# Substitutions in a nanobody directed at a carrier domain protein

The starting design is a nanobody (VHH) of 124 residues, and modelling cannot settle where it sits on its target, a carrier domain-containing protein from Streptomycetaceae. All structures and binding changes described here come from a computational model that assesses predicted interfaces, not from measurement.

Target sequence: MSAITIDATAEAKVRDILANSLDLDGEELTRTGLFVDEYGADSLCAIEMLSALEVAFGVTIEQDELENMVHFEAVLEVLSRAESR

Starting design: QVQLQESGGGLVQPGGSLRLSCAASGFTFELYFMSWVRQAPEKGLEWVSTISSGGSRTYYKDSVKGRFTVSRDNAKNTLYLQMNSLKPEDAAQYYCARGSPWEPVFDAEGLGLRGQGTQVTVSS

The predicted pose of the binder on its target:
Amino acid sequence: MSAITIDATAEAKVRDILANSLDLDGEELTRTGLFVDEYGADSLCAIEMLSALEVAFGVTIEQDELENMVHFEAVLEVLSRAESR
Amino acid sequence: QVQLQESGGGLVQPGGSLRLSCAASGFTFELYFMSWVRQAPEKGLEWVSTISSGGSRTYYKDSVKGRFTVSRDNAKNTLYLQMNSLKPEDAAQYYCARGSPWEPVFDAEGLGLRGQGTQVTVSS
Repeated sequence: MSAITIDATAEAKVRDILANSLDLDGEELTRTGLFVDEYGADSLCAIEMLSALEVAFGVTIEQDELENMVHFEAVLEVLSRAESR
Repeated sequence: QVQLQESGGGLVQPGGSLRLSCAASGFTFELYFMSWVRQAPEKGLEWVSTISSGGSRTYYKDSVKGRFTVSRDNAKNTLYLQMNSLKPEDAAQYYCARGSPWEPVFDAEGLGLRGQGTQVTVSS
């Protein structure tokens, strides 16, 4: 069992994925801005983000982690504990 | 353990005001939409208001819009309902309820987790 390392390159990749899922310019994504309040995200958007991250990083993210994926920094934390496939 | 505790109810005359509070513990309050629901005698539960996790989005039942204001203080784990211009039909037991992290729930029966409630009585 191994967790992925979240370095600056991985963080930039996550930022791009989230911005695409939220239909945003990457420069508008703050570290702690709540996706629902700041960008109007909903549960479909959250599922899309989870799926995109699993593909991009080759990991499995448990569906119960969706409730934790509420802003950029929280997504990084979820990803850091996800299991490689 | 998840706990919700409502307070601030009381007796007021028509046109009066009350402010309800809901203290939350046992969960990460700021991650959830929160709602107020109410139940009058011989009536089912009725959705009243909902507020988003960060507080930037608010929703109201049509009959209370313009008179009630929902708010939250995430630093204090507290939900509020300011009720102005109260009418006899607003008399009920008021409950706060935890929603979902991602979208509002406008059906009182879909909000299973709620506190013990606080009574609002409006009489002339």

Residues are numbered sequentially along each chain, without an antibody numbering scheme. Each variant is made from and compared with the working design, the best so far, which changes only when a variant ranks above it.

## 1. Ser53Pro

Proline replaces Ser53 in the binder's CDR2 loop, where the uncertain starting pose leaves the serine's contacts unknown. The binder bearing Ser53Pro is predicted to stick to the target far better than the starting design.

The complex now has a defined pose, with Pro53 just grazing target Leu34, Val36 and Asp37. Such light contact suggests that proline helps mainly by restricting the loop's backbone. This variant becomes the working design.

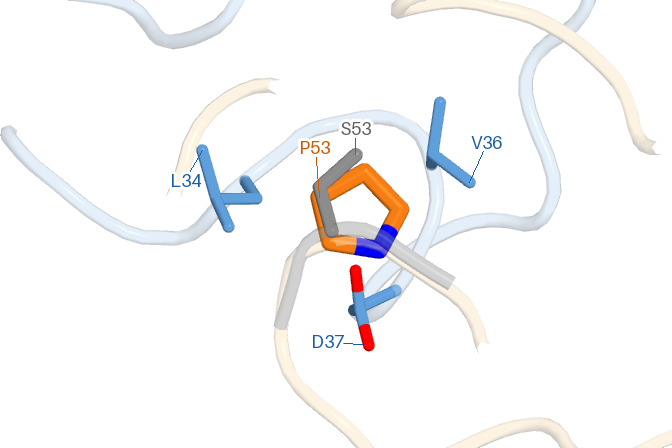
Ser53Pro beside target Leu34, Val36 and Asp37, with the old side chain gray, the new one orange and target residues blue. These views use one predicted model apiece and draw its polar contacts as dashes; some don't hold up in repeat predictions, and the text doesn't count them.

## 2. Trp102Phe

Phenylalanine replaces Trp102 in CDR3. The tryptophan lies against target Phe35, Val36, Ala41, Asp42, Ser43, Ala46, Met69 and Val70, and hydrogen-bonds to the backbone of Leu66. The prediction classes this substitution as affinity-reducing.

Phe102 stays in the site and reaches target Glu67, but loses Phe35, Ala41, Met69 and the bond to Leu66. The smaller ring probably fills the site less well, and it has no NH to donate.

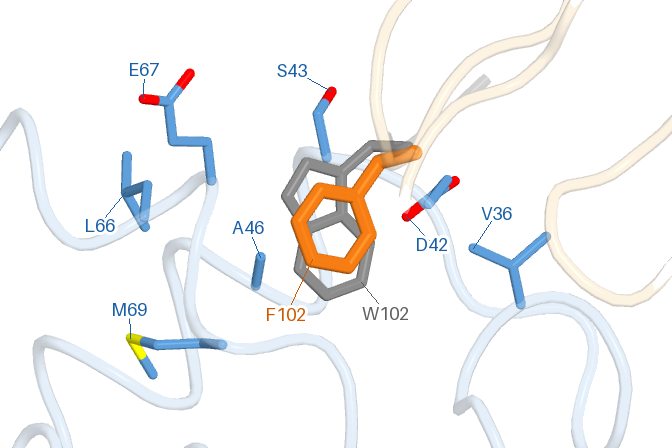
Trp102Phe among target residues including Val36, Ser43, Leu66 and Met69.

## 3. Pro53Lys

Lysine takes the place of binder Pro53, which brushes target Leu34, Val36 and Asp37. The variant's computed affinity decreases.

Lys53 rests on target Leu34, while binder Trp102 loses its packing against target Phe35 and Val70. Since both serine and lysine rank below proline, loop shape appears to matter more here than side-chain reach.

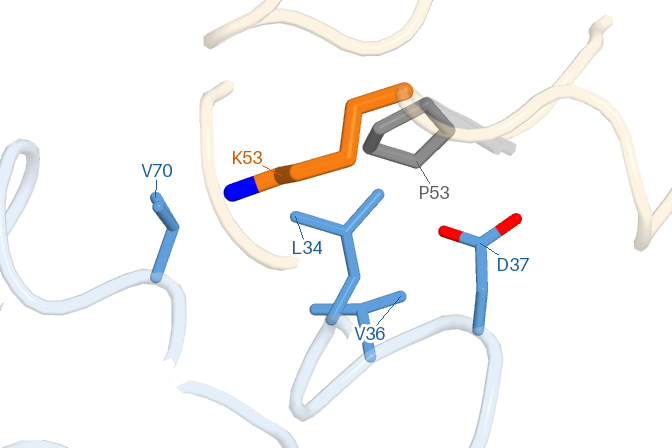
Pro53Lys with target Leu34, Val36, Asp37 and Val70.

## 4. Pro101Val and Trp102Lys

Two CDR3 residues change together: Pro101, which lies against target Glu67, becomes valine, and the extensively packed Trp102 becomes lysine. This binder is expected to hold the target far less well than the working design.

No reliable pose emerges. Putting a flexible, charged chain into the largely nonpolar tryptophan site is a plausible cause, although this variant does not separate the two substitutions.

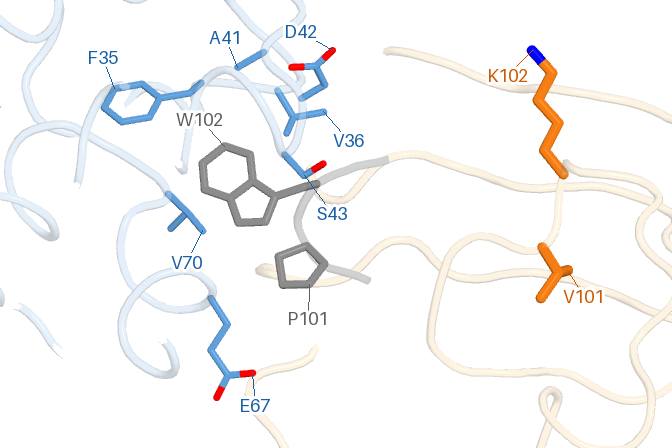
Pro101Val and Trp102Lys laid onto the earlier design's pose, near target residues including Phe35, Val36, Glu67 and Val70.

## 5. Leu31Val

In CDR1, valine replaces Leu31, which makes only glancing contact with target Leu34 and Val70. The substitution is modelled as affinity-enhancing.

Val31 settles against target Val70, although binder Arg57 loses a hydrogen bond to the backbone of target Asp37. The shorter side chain may fit this nonpolar spot more easily. Val31 joins Pro53 in the working design.

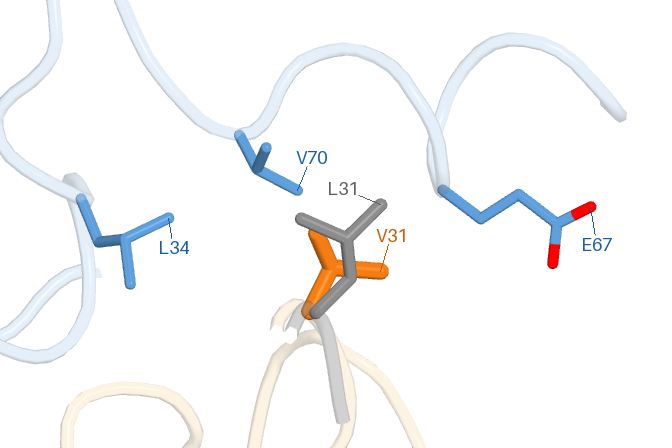
Leu31Val with target Leu34, Glu67 and Val70.

## 6. Val105Thr

Threonine replaces Val105, a CDR3 residue with no persistent target contact. Predicted affinity is essentially maintained.

Thr105 also stays clear of the target, so its hydroxyl presumably has little to offer the interface. The working design keeps valine.

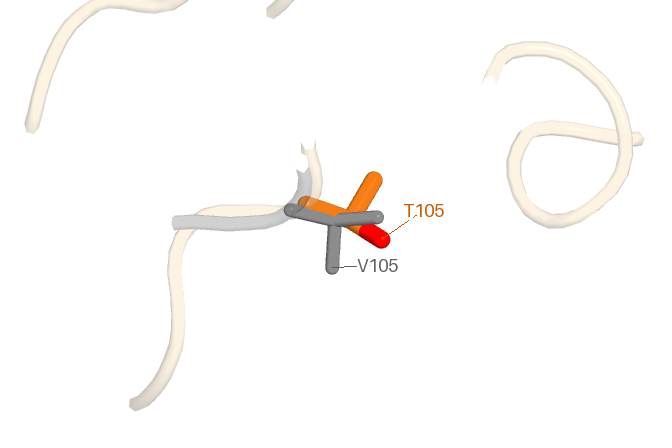
Val105Thr, with no target residue near enough to be drawn.

## 7. Ser52Asn

Ser52 in CDR2, which hydrogen-bonds to target Asp37, becomes asparagine. The resulting binder is predicted to stick about as well as the working design.

Asn52 keeps that bond. Binder Gly55 and Ser56 lose their hydrogen bonds to the aspartate, while Pro53 presses closer to target Leu34, Val36 and Asp37. The gains may offset the losses, and serine is retained.

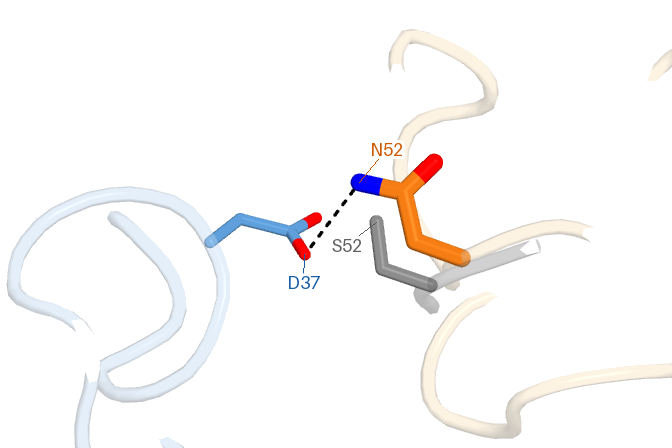
Ser52Asn beside target Asp37.

## 8. Ser56His

Histidine replaces Ser56 in CDR2, which nestles against target Asp37 and hydrogen-bonds to it through both backbone and hydroxyl. The computed effect is affinity-reducing.

His56 preserves the packing and the backbone bond, but not the side-chain bond. Its ring probably cannot place a donor where the small hydroxyl does.

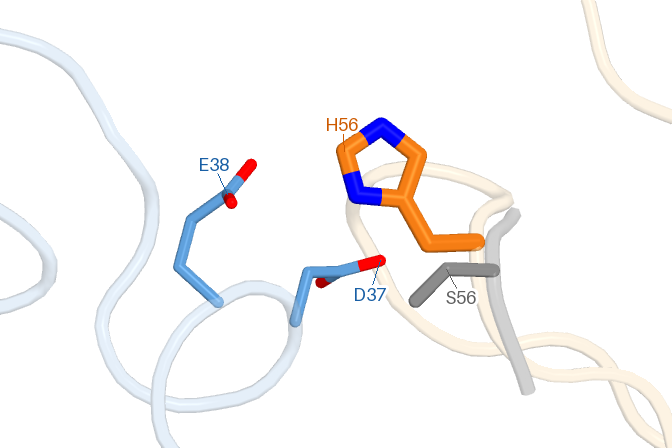
Ser56His with target Asp37 and Glu38.

## 9. Arg57Asp and Trp102Asn

Arg57 in CDR2, hydrogen-bonded to the backbone of target Val36, becomes aspartate, while binder Trp102, with its broad packing, becomes asparagine. The variant's predicted affinity falls sharply.

The binder can no longer be placed with confidence. Asparagine lacks the indole's large surface, and the new carboxylate may repel target Asp37, so either substitution or both could be responsible.

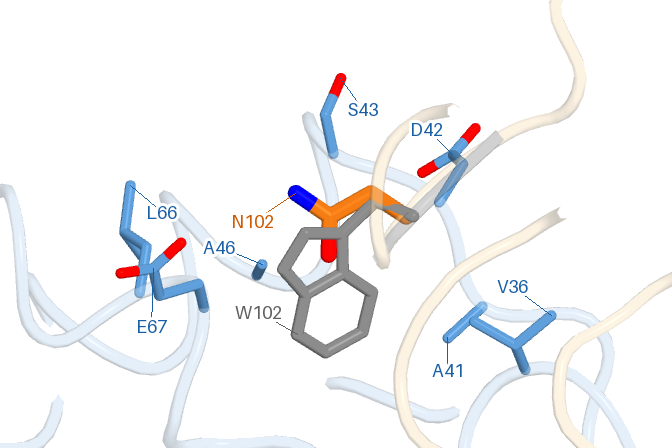
Trp102Asn laid onto the earlier design's pose, near target residues including Val36, Asp42, Ser43 and Leu66.

## 10. Trp102Arg

Arginine alone replaces binder Trp102 in the site bordered by target Phe35, Ala46 and Met69. This binder is expected to stick far worse than the working design.

Its position on the target is unresolved. Although target Asp42 and Glu67 lie nearby, a positive charge apparently cannot compensate for the lost aromatic packing.

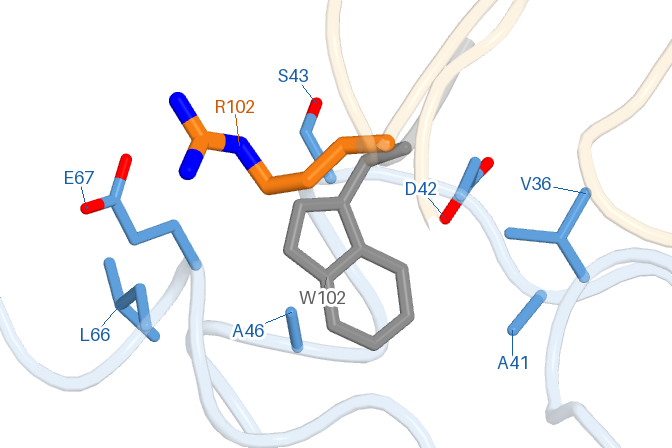
Trp102Arg with target residues including Val36, Asp42, Leu66 and Glu67.

## 11. Trp102His

Binder Trp102, which combines wide packing with a bond to the backbone of target Leu66, becomes histidine. The prediction marks the substitution as affinity-reducing.

His102 keeps that bond but lies against only target Ser43 and Leu66, and binder Glu103 loses its bond to the backbone of target Ser43. Together with the phenylalanine variant, this suggests that neither a ring nor a donor suffices without the indole's size.

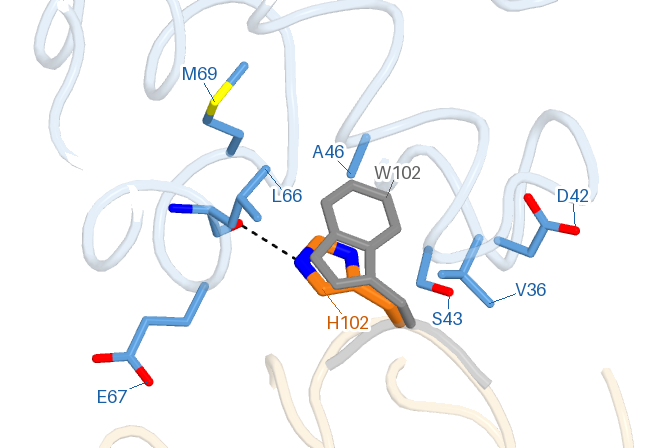
Trp102His among target residues including Ser43, Ala46, Leu66 and Met69.

## 12. Ser56Gly

Glycine replaces binder Ser56, whose backbone and hydroxyl both engage target Asp37. Modelled affinity decreases.

Gly56 retains only the backbone bond. As with histidine, the missing hydroxyl is a likely cause, and glycine may also loosen the loop.

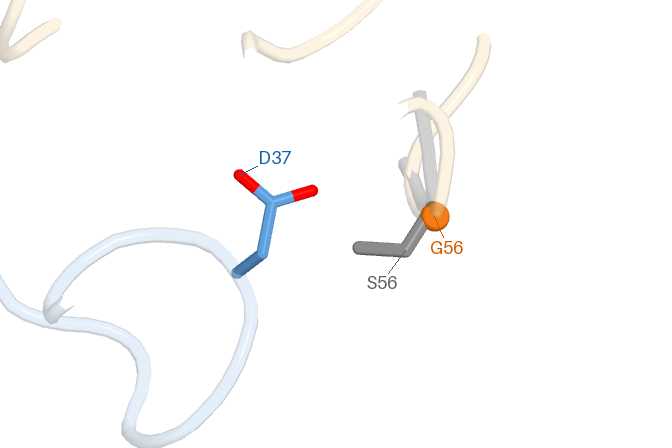
Ser56Gly beside target Asp37.

## 13. Val31Ala

Alanine replaces binder Val31, which rests on target Val70. The binder bearing Val31Ala is predicted to hold on about as well as the working design.

Ala31 only skims target Val70, while binder Pro53 gains packing against target Val36. Being smaller than leucine may therefore matter more than close contact. Valine stays in the working design.

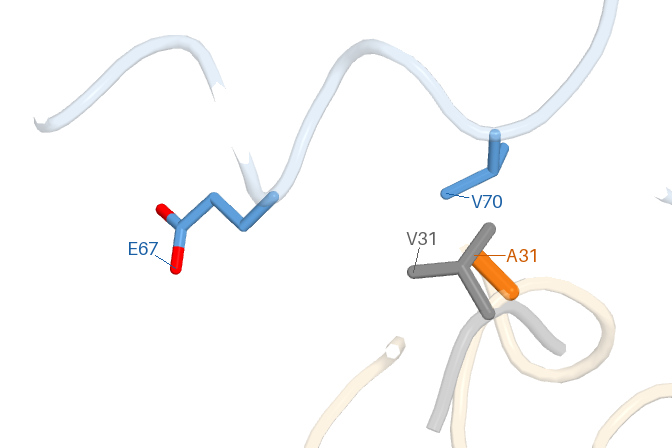
Val31Ala with target Glu67 and Val70.

## 14. Thr28Asp

Thr28 in CDR1, which has no lasting contact with the target, becomes aspartate. The substitution is computed to be roughly affinity-neutral.

Asp28 likewise finds no partner, and its charge is probably too remote to matter. It is not carried forward.

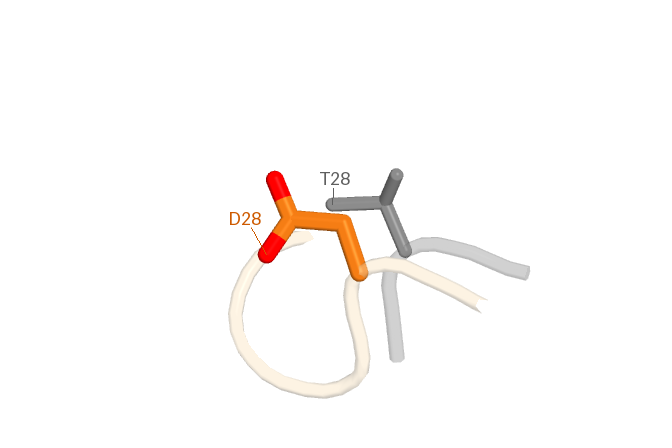
Thr28Asp, with no target residue close enough to appear.

## 15. Ser52Asp

Aspartate replaces binder Ser52, a hydrogen-bond partner of target Asp37. The variant's predicted affinity drops steeply.

Asp52 puts a negative charge beside that of target Asp37. Its own bond and those from binder Gly55 and Ser56 disappear, though binder Val31 gains contact with target Leu34. Because the similarly sized, neutral asparagine is tolerated, the likely cause is the exchange of a donor for a repelling charge.

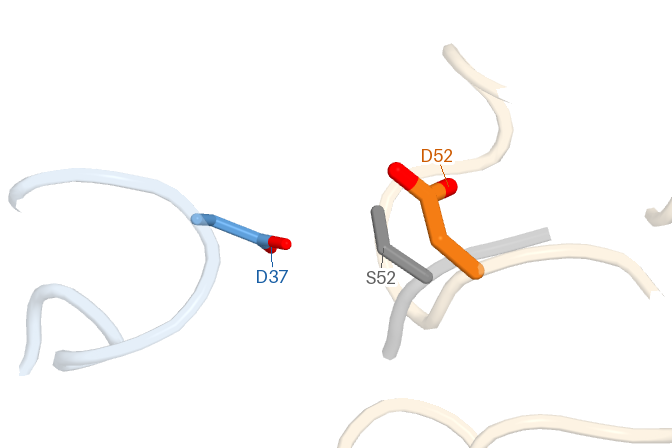
Ser52Asp beside target Asp37.

## 16. Gly55Lys and Pro101Arg

Lysine replaces Gly55 in CDR2, whose backbone bonds to target Asp37, and arginine replaces binder Pro101, which lies against target Glu67. This binder is modelled as sticking far worse than the working design.

Lys55 keeps the backbone bond. Arg101 lies along target Glu67 and Val70 and hydrogen-bonds to Asn68 and the Glu67 backbone, while binder Trp102 loses contact with target Ala41. These contacts do not readily explain so large a decline, and neither substitution can be singled out.

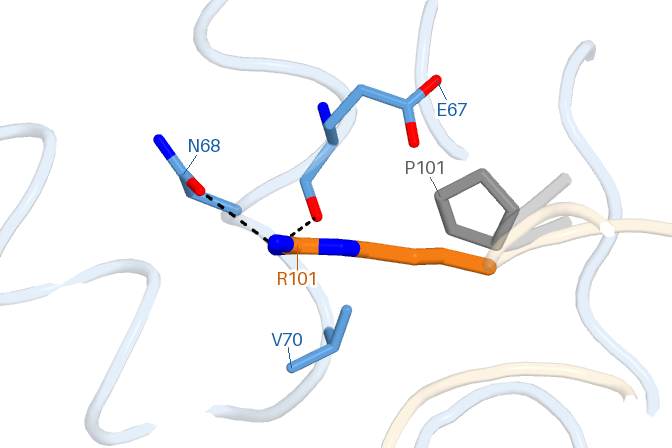
Pro101Arg with target Glu67, Asn68 and Val70.

## 17. Gly54Asp

Gly54 in CDR2, another backbone donor to target Asp37, becomes aspartate. The predicted effect is affinity-reducing.

Asp54 keeps its backbone bond but sits against the like-charged target Asp37, which loses its bonds to binder Ser52 and the backbones of Gly55 and Ser56. Repulsion probably disturbs the loop, outweighing new packing by binder Val31 and Pro53 around target Leu34 and Val36.

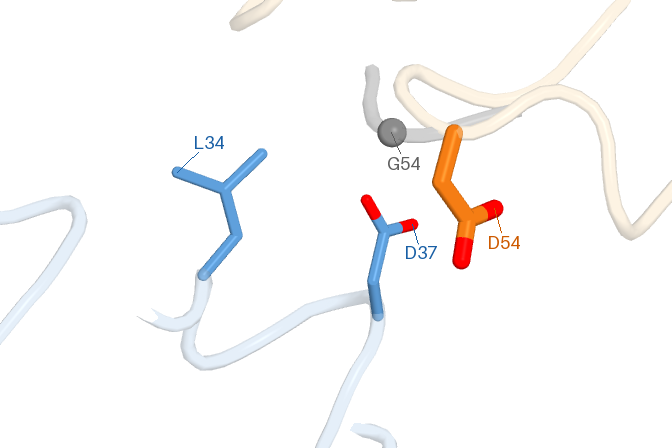
Gly54Asp with target Leu34 and Asp37.

## 18. Arg57Tyr and Pro101Val

Tyrosine replaces binder Arg57, which bonds to the backbone of target Val36, and valine replaces binder Pro101, in contact with target Glu67. The variant's computed affinity increases.

Tyr57 trades the hydrogen bond for packing against target Asp37, and Val101 maintains the contact with target Glu67. The ring may add useful surface, or valine may suit CDR3 better, but their effects cannot be separated. Both enter the working design.

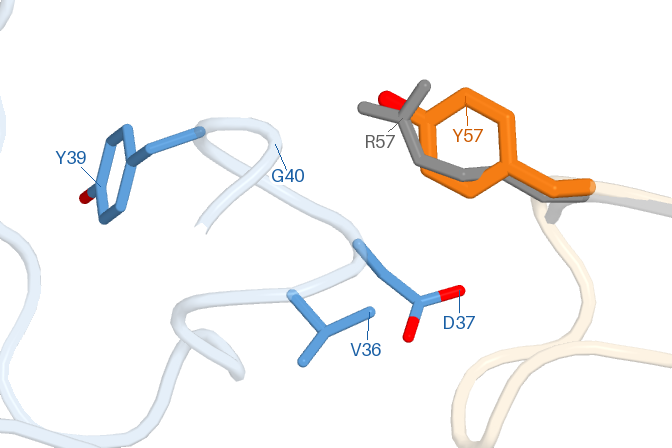
Arg57Tyr with target Val36, Asp37, Tyr39 and Gly40.

## 19. Val101Trp

Tryptophan replaces binder Val101, which rests against target Glu67. The binder bearing Val101Trp is predicted to stick far worse than the working design.

Modelling yields no dependable pose. A second indole may be too bulky here, preventing the neighbouring Trp102 from seating.

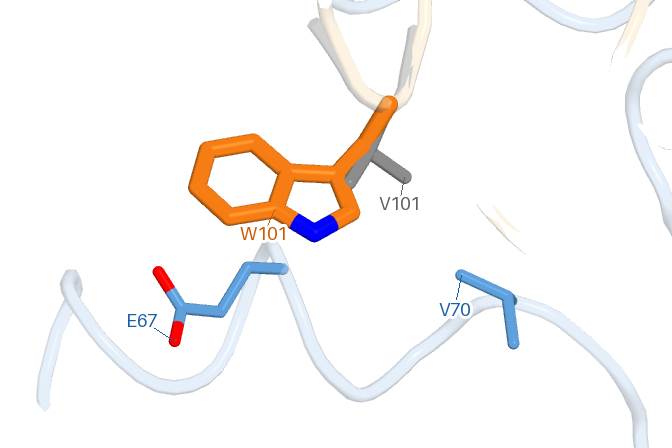
Val101Trp with target Glu67 and Val70.

## The final design and what the target favors

The best design overall is variant 18, which carries Leu31Val, Ser53Pro, Arg57Tyr and Pro101Val. It has a confidently modelled interface and is predicted to bind far better than the start.

Final design: QVQLQESGGGLVQPGGSLRLSCAASGFTFEVYFMSWVRQAPEKGLEWVSTISPGGSYTYYKDSVKGRFTVSRDNAKNTLYLQMNSLKPEDAAQYYCARGSVWEPVFDAEGLGLRGQGTQVTVSS

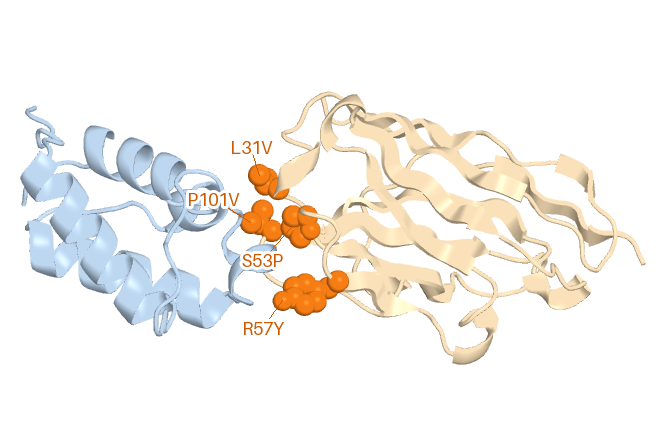
The whole final complex, with the target pale blue, the binder pale orange and side chains that differ from the start as orange spheres.

The predictions favor a binder with two anchors. The first is Trp102 in CDR3, whose large indole spans a mostly nonpolar site and bonds to the backbone of target Leu66. Smaller rings rank lower, and arginine much lower. Beside it, binder Glu103 hydrogen-bonds to target Ser43, and position 101 suits a compact residue such as valine or proline.

The second anchor is CDR2, which surrounds target Asp37 with donors from the Ser52 and Ser56 side chains and the backbone of residues 54 to 56. The predictions favor a small neutral donor at 52, proline at 53 and serine at 56, along with Tyr57 as tested together with Val101.

Around these anchors, binder Phe33 lies against target Val36, and a small nonpolar residue at binder position 31 suits target Val70. The substitutions tried at 28 and 105 make little predicted difference. The changes to avoid are replacing Trp102, putting a bulky side chain at 101, and placing negative charge at 52 or 54, next to target Asp37.